# Designing a minibinder for an ArnR1-like winged helix domain

The target, an ArnR1-like winged helix-turn-helix domain-containing protein from a marine sediment metagenome: MGGGLQKYGARRRGLSDVYADILNAIDDGLCRTKVVHRANLSYDRCNRHMNNLAKGGLVKVRTNSPSNWAVTEKGREFLKKHRELGRLILPR

The starting 94-residue minibinder: MDLSGLSPEQRARLERALEQNPGPPSPADKALKDRVIAAMRRAKREGRPELFRRLVSVYRDLLLAQYDAADEEEAQALLIFANFRQRSREIEAQ

Predicted starting complex, target first:
């Protein structure tokens, strides 16, 4: 569900949607340039978010390829909860 | 603002972030909060406490994961969390 929480009325993404888009792009194996594009961010904003995600433990730099990022277990839990929240807030 | 649900580390992060004098949360972040609140009110009305608790738990965990960095946008998210905690307690008590 790409940016699924955005469909509830807001034109611009909230922070959790931005983080989910970045994390999904990394998990899909995209290089940094394609992550920036997929997440629809400027390079500077994407770099700031990436640094914040790393500081929060949601991503890490791969030891055998320092230009590559990997989603941590905490980052995967974030993605699971983001998808679950999208389902839980839908009307029945 | 109610900080009772935060660890000491999370409180310290919030305090540092607030020192940067952050602006108001984005409309999208507020809209998400409002939608979660609406879902919690529905769960309460329908007598579904496990759904209410799951909504609180999942949204809390997402907000706190975002707050691990000291950044203005992260400070705005922590302000949302503090407000959300107060609102969830009020709704639960109704």
């Amino acid at each position: 569900m790409g940016g699924g929480l955005q469909k509830y009325g807001a034109r611009r993404r909230g922070l959790s949607d931005v983080y989910a888009d970045i994390l999904n792009a990394i998990d899909d194996g995209l290089c940094r340039t394609k992550v920036v594009h997929r997440a629809n961010l400027s390079y500077d904003r994407c770099n700031r978010h990436m640094n914040n995600l790393a500081k929060g433990g949601l991503v890490k730099v791969r030891t055998n390829s320092p230009s590559n990022w990997a989603v941590t277990e905490k980052g995967r839990e974030f993605l699971k909860k983001h998808r679950e929240l999208g389902r839980l807030i839908l009307p029945r | 603002m109610d900080l009772s649900g935060l660890s000491p580390e999370q409180r310290a992060r919030l305090e540092r972030a607030l020192e940067q004098n952050p602006g108001p949360p984005s409309p999208a972040d507020k809209a998400l909060k409002d939608r979660v609140i609406a879902a919690m009110r529905r769960a309460k009305r329908e007598g579904r406490p496990e759904l209410f608790r799951r909504l609180v738990s999942v949204y809390r965990d997402l907000l706190l994961a975002q707050y691990d960095a000291a950044d203005e946008e992260e400070a705005q998210a922590l302000l949302i969390f503090a407000n959300f905690r107060q609102r969830s307690r009020e709704i639960e008590a109704q």

Binder helices 2 and 3 lie against a largely hydrophobic stretch of the target, including Phe78, Leu85, Leu88 and Ile89. The acidic loop after helix 3 reaches the target's Leu15, Tyr19, Arg48 and Asn52.

Every structure and every change in binding here is computed, not measured. Each variant is compared with the baseline, the best design so far. All swaps are in the binder.

## The acidic loop and its neighbors

We begin with Leu32His+Gln66Met+Glu74Pro. Leu32 grazes target Ser16, Leu85 and Ile89; Gln66 rests on target Leu15, Ser16 and Tyr19; Glu74 touches that leucine and hydrogen-bonds to that tyrosine. The variant badly underperforms in silico. No reliable pose emerges, so we cannot assign blame.

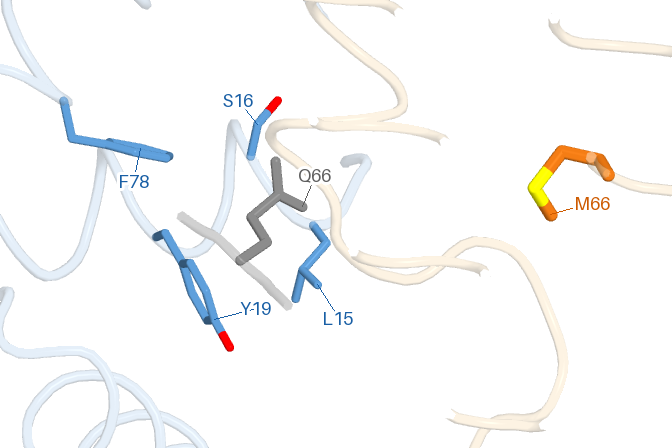
Gln66Met near Leu15, Ser16, Tyr19 and Phe78, with the old side chain gray, the new one orange and target residues blue. The close-ups each come from a single predicted structure, whose polar contacts are dashed; some don't hold up in repeat predictions, and the text doesn't count them.

In Ala69Ser+Glu73Ser+Glu74Tyr, Ala69 starts against target Asn52, Glu73 pairs with target Arg48, and Glu74 contacts target Leu15 and Tyr19. Predicted binding is about unchanged. Ser69 adds a hydrogen bond to Asn52, perhaps offsetting the contacts lost at both other positions.

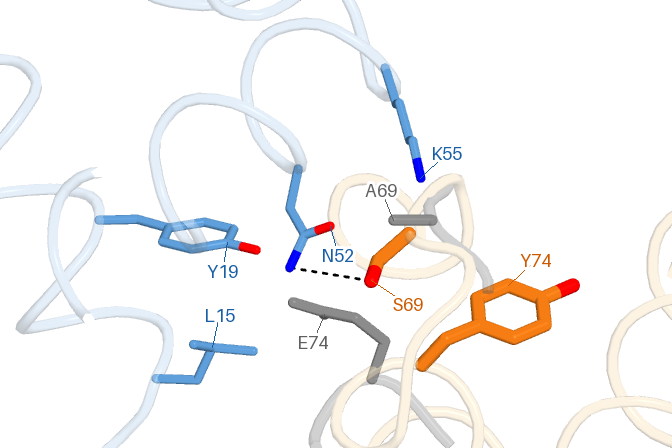
Glu74Tyr and Ala69Ser with target Leu15, Tyr19, Asn52 and Lys55.

Next comes Arg48Trp+Arg54Ala+Glu74Leu. The binder's Arg48 sits near the like-charged target Arg92, Arg54 forms a salt bridge with target Glu84, and Glu74 meets target Leu15 and Tyr19. This is a far poorer predicted binder, with no dependable pose. Losing Glu74's contacts was just tolerated, so suspicion leans toward the arginine swaps.

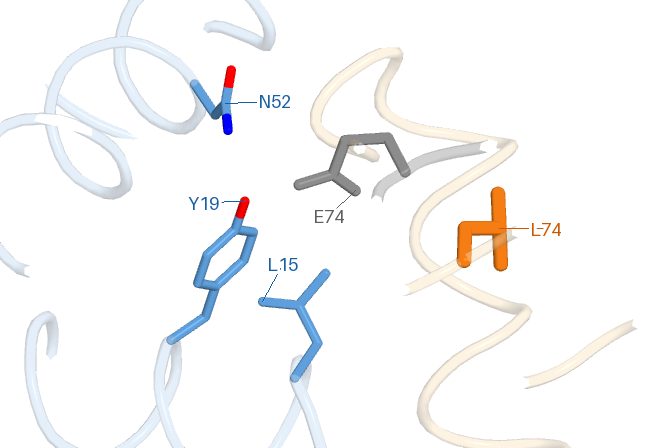
Glu74Leu beside target Leu15, Tyr19 and Asn52.

## Helices 2 and 3

Ala28Arg+Arg35Gly changes helix 2 residues that lean on target Arg13 and Ile89, respectively. It is predicted to destabilize the complex severely, and its placement is uncertain. Arginine facing arginine may repel, and glycine tends to weaken helices.

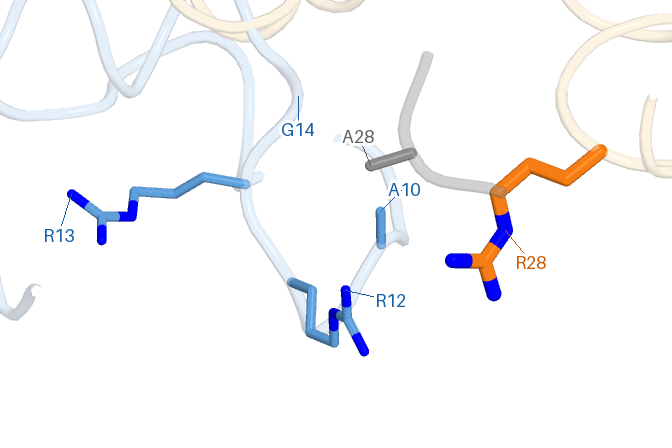
Ala28Arg near target Arg12, Arg13 and Gly14.

Arg35Gly+Arg54Gln alters the residues contacting target Ile89 and Glu84. In silico, it underperforms heavily. The binder docks differently, with Gly35 only brushing target Leu85 and Gln54 only brushing target Leu88. Losing both packing and a charge pair plausibly unseats it.

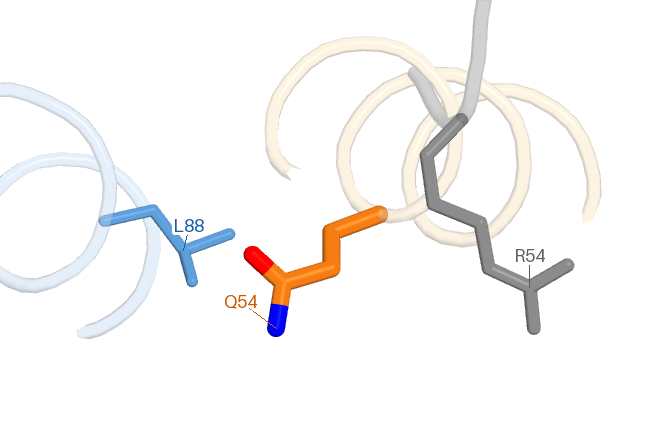
Arg54Gln with target Leu88.

Now consider Leu62Phe+Asp71Ser. Leu62 nestles among target Phe78, Lys81, His82 and Leu85, while Asp71 forms a salt bridge with target Arg48 and a hydrogen bond with target Asn52. Predicted binding is far poorer. Phe62 keeps its neighbors and adds target Ser16, but Ser71 holds nothing, and binder Ala28, Asp29 and Val36 lose their contacts. The larger ring may nudge helix 2 away.

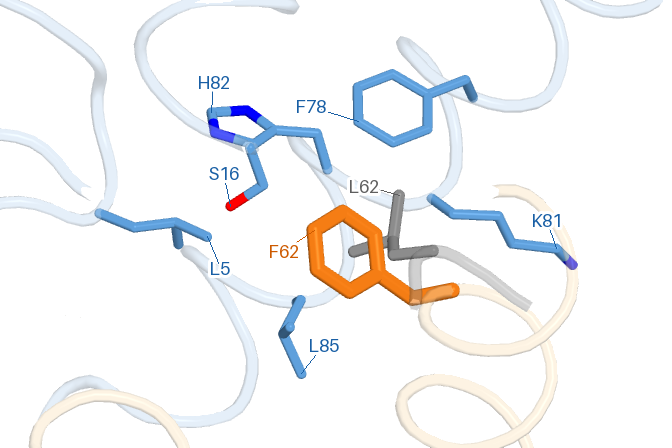
Leu62Phe among target Ser16, Phe78, Lys81, His82 and Leu85.

Asp29Tyr+Arg48Trp+Arg54Gln involves Asp29's hydrogen bond to the target Leu15 backbone, binder Arg48's proximity to target Arg92, and Arg54's bridge to target Glu84. The variant falls far below the baseline in silico, without a trustworthy pose. Any relief of repulsion may be outweighed by lost polar anchors.

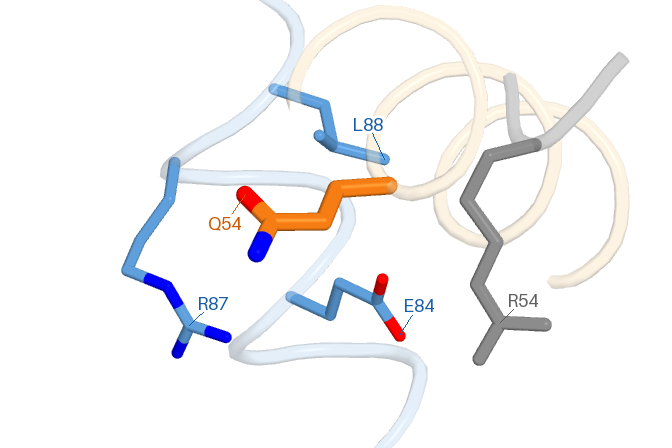
Arg54Gln near target Glu84, Arg87 and Leu88.

In Ala28Thr+Leu32Phe+Leu62His, Ala28 starts on target Arg13, Leu32 makes only glancing contact, and Leu62 occupies the patch around target Phe78. The swaps are predicted to destabilize the complex greatly. Phe32 packs against target Ser16, His82 and Leu85, and His62 hydrogen-bonds to Ser16, but the pose shifts, Thr28 leaves Arg13, and binder Val36 and Gln66 lose packing. The new rings may displace more than they add.

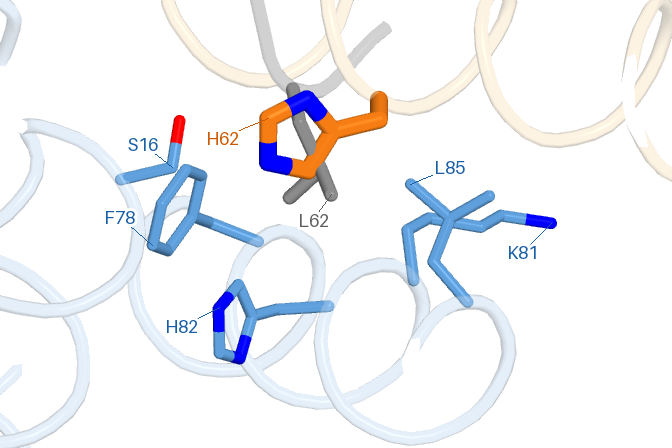
Leu62His with target Ser16, Phe78, Lys81, His82 and Leu85.

## Both ends of the interface

Arg35Tyr+Ala69Trp+Glu73Tyr replaces residues touching target Ile89, Asn52 and Arg48, in that order. The result is a much poorer predicted binder that cannot be placed reliably. Tryptophan may not fit where alanine and serine do.

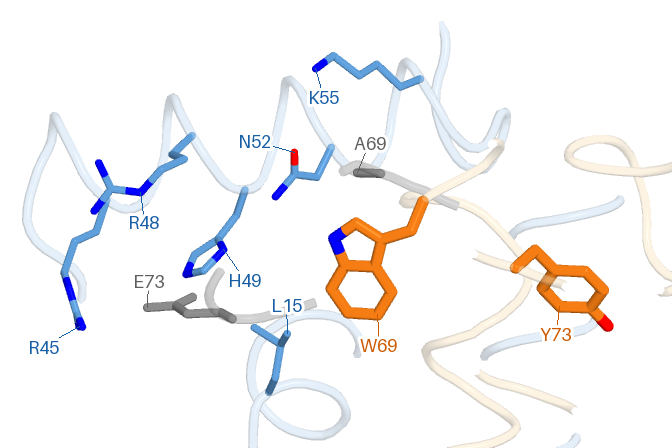
Ala69Trp and Glu73Tyr near target Arg48, His49, Asn52 and Lys55.

With Arg35Phe+Ala70Trp+Glu73Asp, the old residues lie on target Ile89, skim target Lys55 and pair with target Arg48. This variant underperforms sharply in silico. With no credible pose, the cause is unclear, though the added bulk is a candidate.

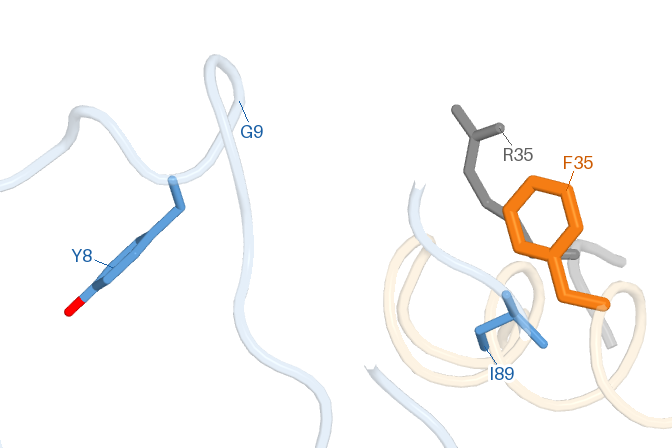
Arg35Phe near target Tyr8, Gly9 and Ile89.

Arg35Val+Asp71Thr changes the residue on target Ile89 and the one holding target Arg48 and Asn52. It is a poorer predicted binder. In a different pose, Val35 meets target Leu85 and Thr71 has no lasting partner. Arginine's reach and aspartate's charge may both matter.

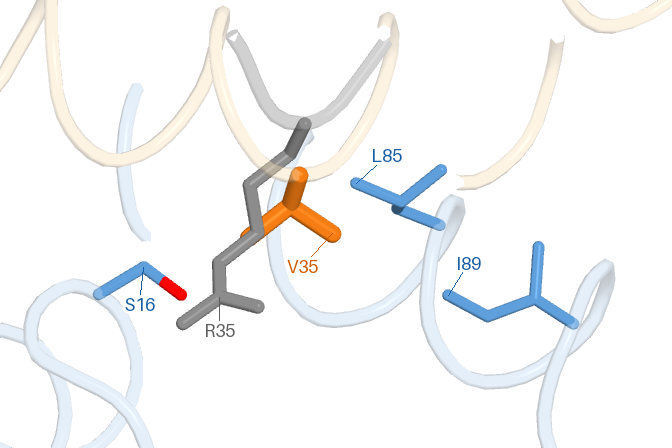
Arg35Val with target Ser16, Leu85 and Ile89.

## Helix 3 and the hydrophobic face

Take Val58Ile+Gln66Glu. Val58 sits against target Lys81 and Leu85, and Gln66 against target Leu15, Ser16 and Tyr19. In silico, the variant ties the baseline. Ile58 adds target Glu84, Glu66 adds target Phe78 and a hydrogen bond to Ser16, and helix 2 reaches target Tyr8. These extra contacts bring no clear predicted gain.

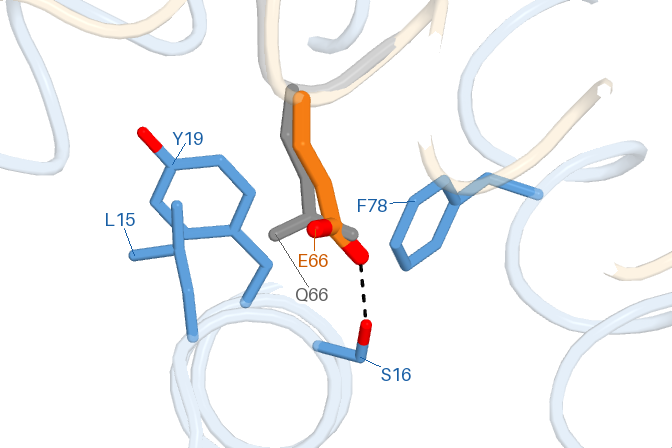
Gln66Glu beside target Leu15, Ser16, Tyr19 and Phe78.

Leu55His+Leu62Ala replaces the leucine on target Leu88 and the one between target Phe78 and Leu85. We get a far poorer predicted binder and no convincing pose. One side chain turns polar and the other shrinks, probably eroding the hydrophobic center of the interface.

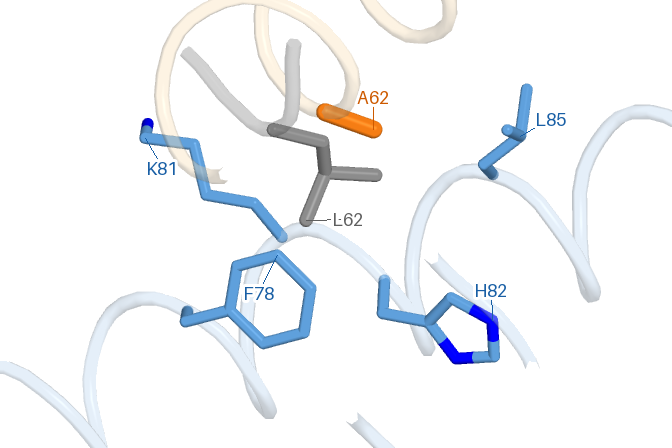
Leu62Ala facing target Phe78, Lys81, His82 and Leu85.

In Ala28Asn+Leu32Lys+Arg54Tyr, the original residues touch target Arg13, graze target Leu85 and its neighbors, and bridge to target Glu84. Severe destabilization is predicted, and docking is unresolved. A lysine beside hydrophobic surface could be costly, as could the missing salt bridge.

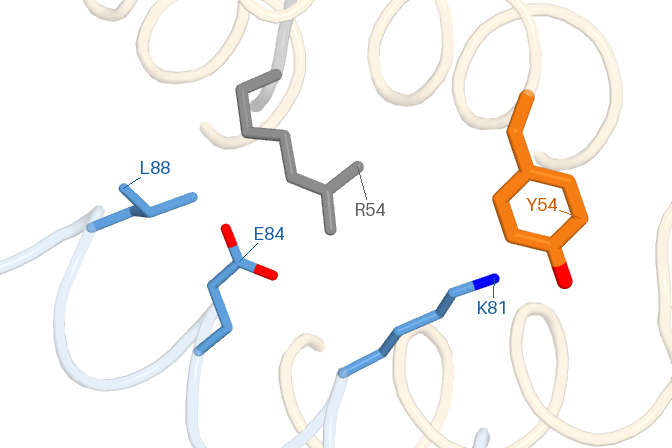
Arg54Tyr near target Lys81, Glu84 and Leu88.

Asp29Val+Leu55Val+Val58Arg changes residues contacting the target's Leu15 backbone, its Leu88, and its Lys81 and Leu85, respectively. The variant underperforms by a wide margin in silico. As the pose shifts, Arg58 finds target Ser16, Asp17 and Ile89, but Val29 and Val55 hold little, and binder Arg42 and Leu62 lose contacts. A new salt bridge apparently cannot repay that disruption.

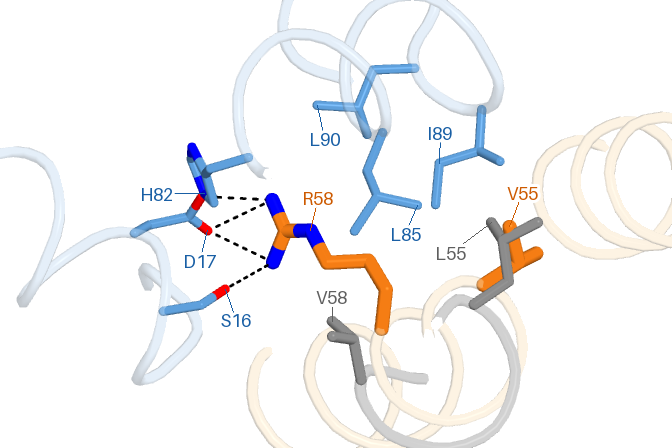
Val58Arg and Leu55Val with target Ser16, Asp17, Leu85 and Ile89.

## Helix 4 and the surface around target Leu15

Glu73Met+Gln76Trp changes a loop residue paired with target Arg48 and a helix 4 residue with no regular partner. It outperforms in silico, and both swaps enter the baseline. Trp76 covers target Leu15, while Met73 hardly reaches Arg48. Binder Glu74 takes over that salt bridge, giving up its hydrogen bond to target Tyr19, and binder Asp29 and Leu32 gain packing. Burying the target leucine may be what helps.

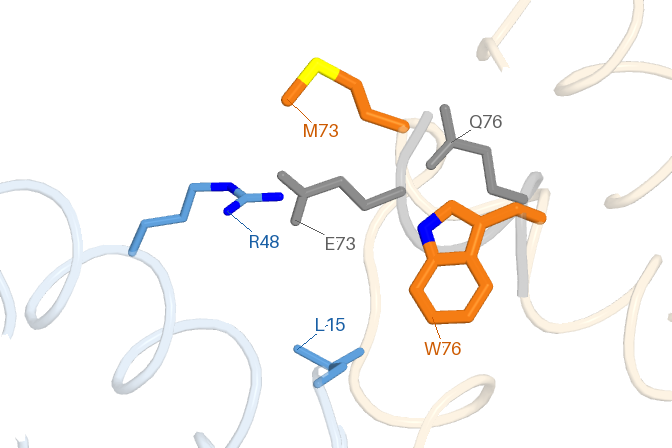
Glu73Met and Gln76Trp with target Leu15 and Arg48.

On that baseline comes Val58Ile+Met73Glu+Ala77Leu. Val58 touches target Lys81 and Leu85, Met73 skims target Arg48, and Ala77 has no steady partner. The swaps are predicted to stabilize the complex, and all are carried forward. Ile58 adds target Glu84, Glu73 restores its salt bridge, and Leu77 takes over target Leu15 from Trp76. Binder Leu51 also reaches target Leu88, though Leu32 and Arg54 lose some packing. Val58Ile appeared earlier in a tie, so the other swaps may contribute more, but none is isolated.

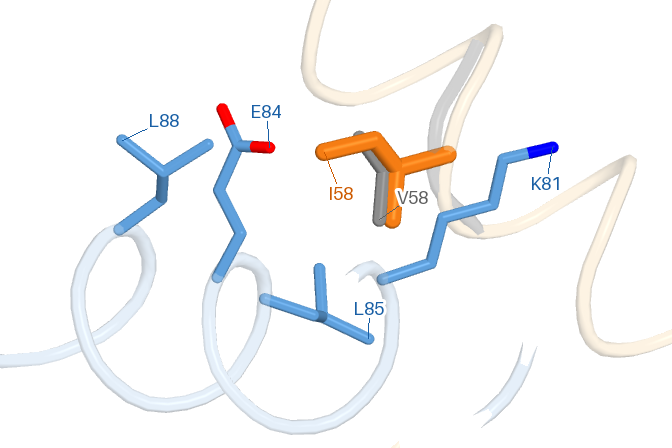
Val58Ile among target Lys81, Glu84, Leu85 and Leu88.

Glu19Ala+Gln66Glu pairs a helix 1 position lacking steady target contact with Gln66, which now touches target Leu15, Tyr19 and Phe78 and hydrogen-bonds to the target Ser16 backbone. Predicted binding stays about level, and the baseline stands. Ala19 makes no contact either, while Glu66 bonds to Ser16 but leaves Leu15. Position 66 seems to accept either side chain.

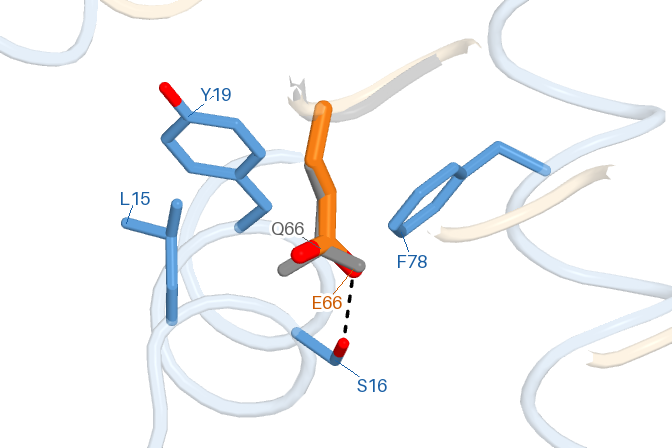
Gln66Glu with target Leu15, Ser16, Tyr19 and Phe78.

In Asp71Glu+Leu77Gln, Asp71 starts on target Arg48 and Asn52, and Leu77 on target Leu15. This variant is predicted to destabilize the complex. Gln77 still touches Leu15, but Glu71 loses its partners, and binder Glu74 and Ala70 lose their links to target Arg48 and Lys55. Aspartate's length probably matters as well as its charge, and glutamine may cover a leucine less well.

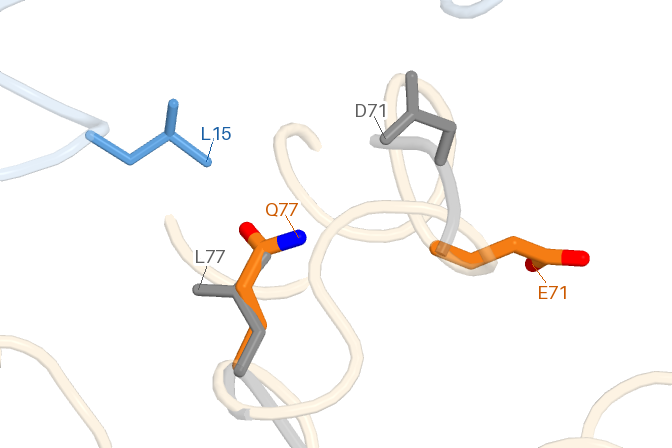
Asp71Glu and Leu77Gln near target Leu15.

## What this target wants

The best design carries Val58Ile+Gln76Trp+Ala77Leu, with position 73 back at glutamate. It outperforms the start in silico, with a confidently predicted interface.

Its sequence: MDLSGLSPEQRARLERALEQNPGPPSPADKALKDRVIAAMRRAKREGRPELFRRLVSIYRDLLLAQYDAADEEEAWLLLIFANFRQRSREIEAQ

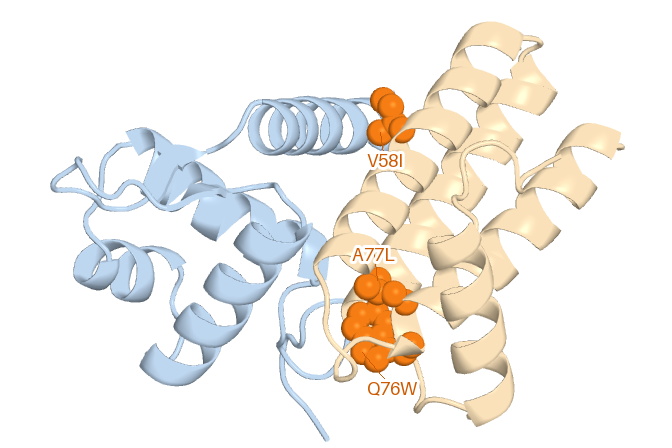
The final complex, with the target pale blue, the binder pale orange and side chains that differ from the start as orange spheres.

Because swaps came in groups, lessons about single positions are inferences. The predictions favor an aliphatic center on the binder: Leu55, Ile58 and Leu62, supported by Val36, Ala39 and Leu51, against the target surface from Phe78 to Ile89. They also favor a hydrophobic helix 4 side chain, here Leu77, over target Leu15.

Around that center, they favor keeping Asp29 at the target Leu15 backbone, Arg35 along target Ile89, Arg54 opposite target Glu84, and the short, acidic Asp71 at target Arg48 and Asn52. Binder Asp61 and Asp68 pair with target Lys81 and Lys74 but are untested. Position 66 accepts glutamine or glutamate, and positions 73 and 74 allow some latitude.

The predictions argue against enlarging binder Ala28, placing tryptophan at 69 or 70, replacing Leu62, or introducing polar or charged side chains at 32, 55 and 58. They also disfavor new contacts that come at the price of shifting the helices.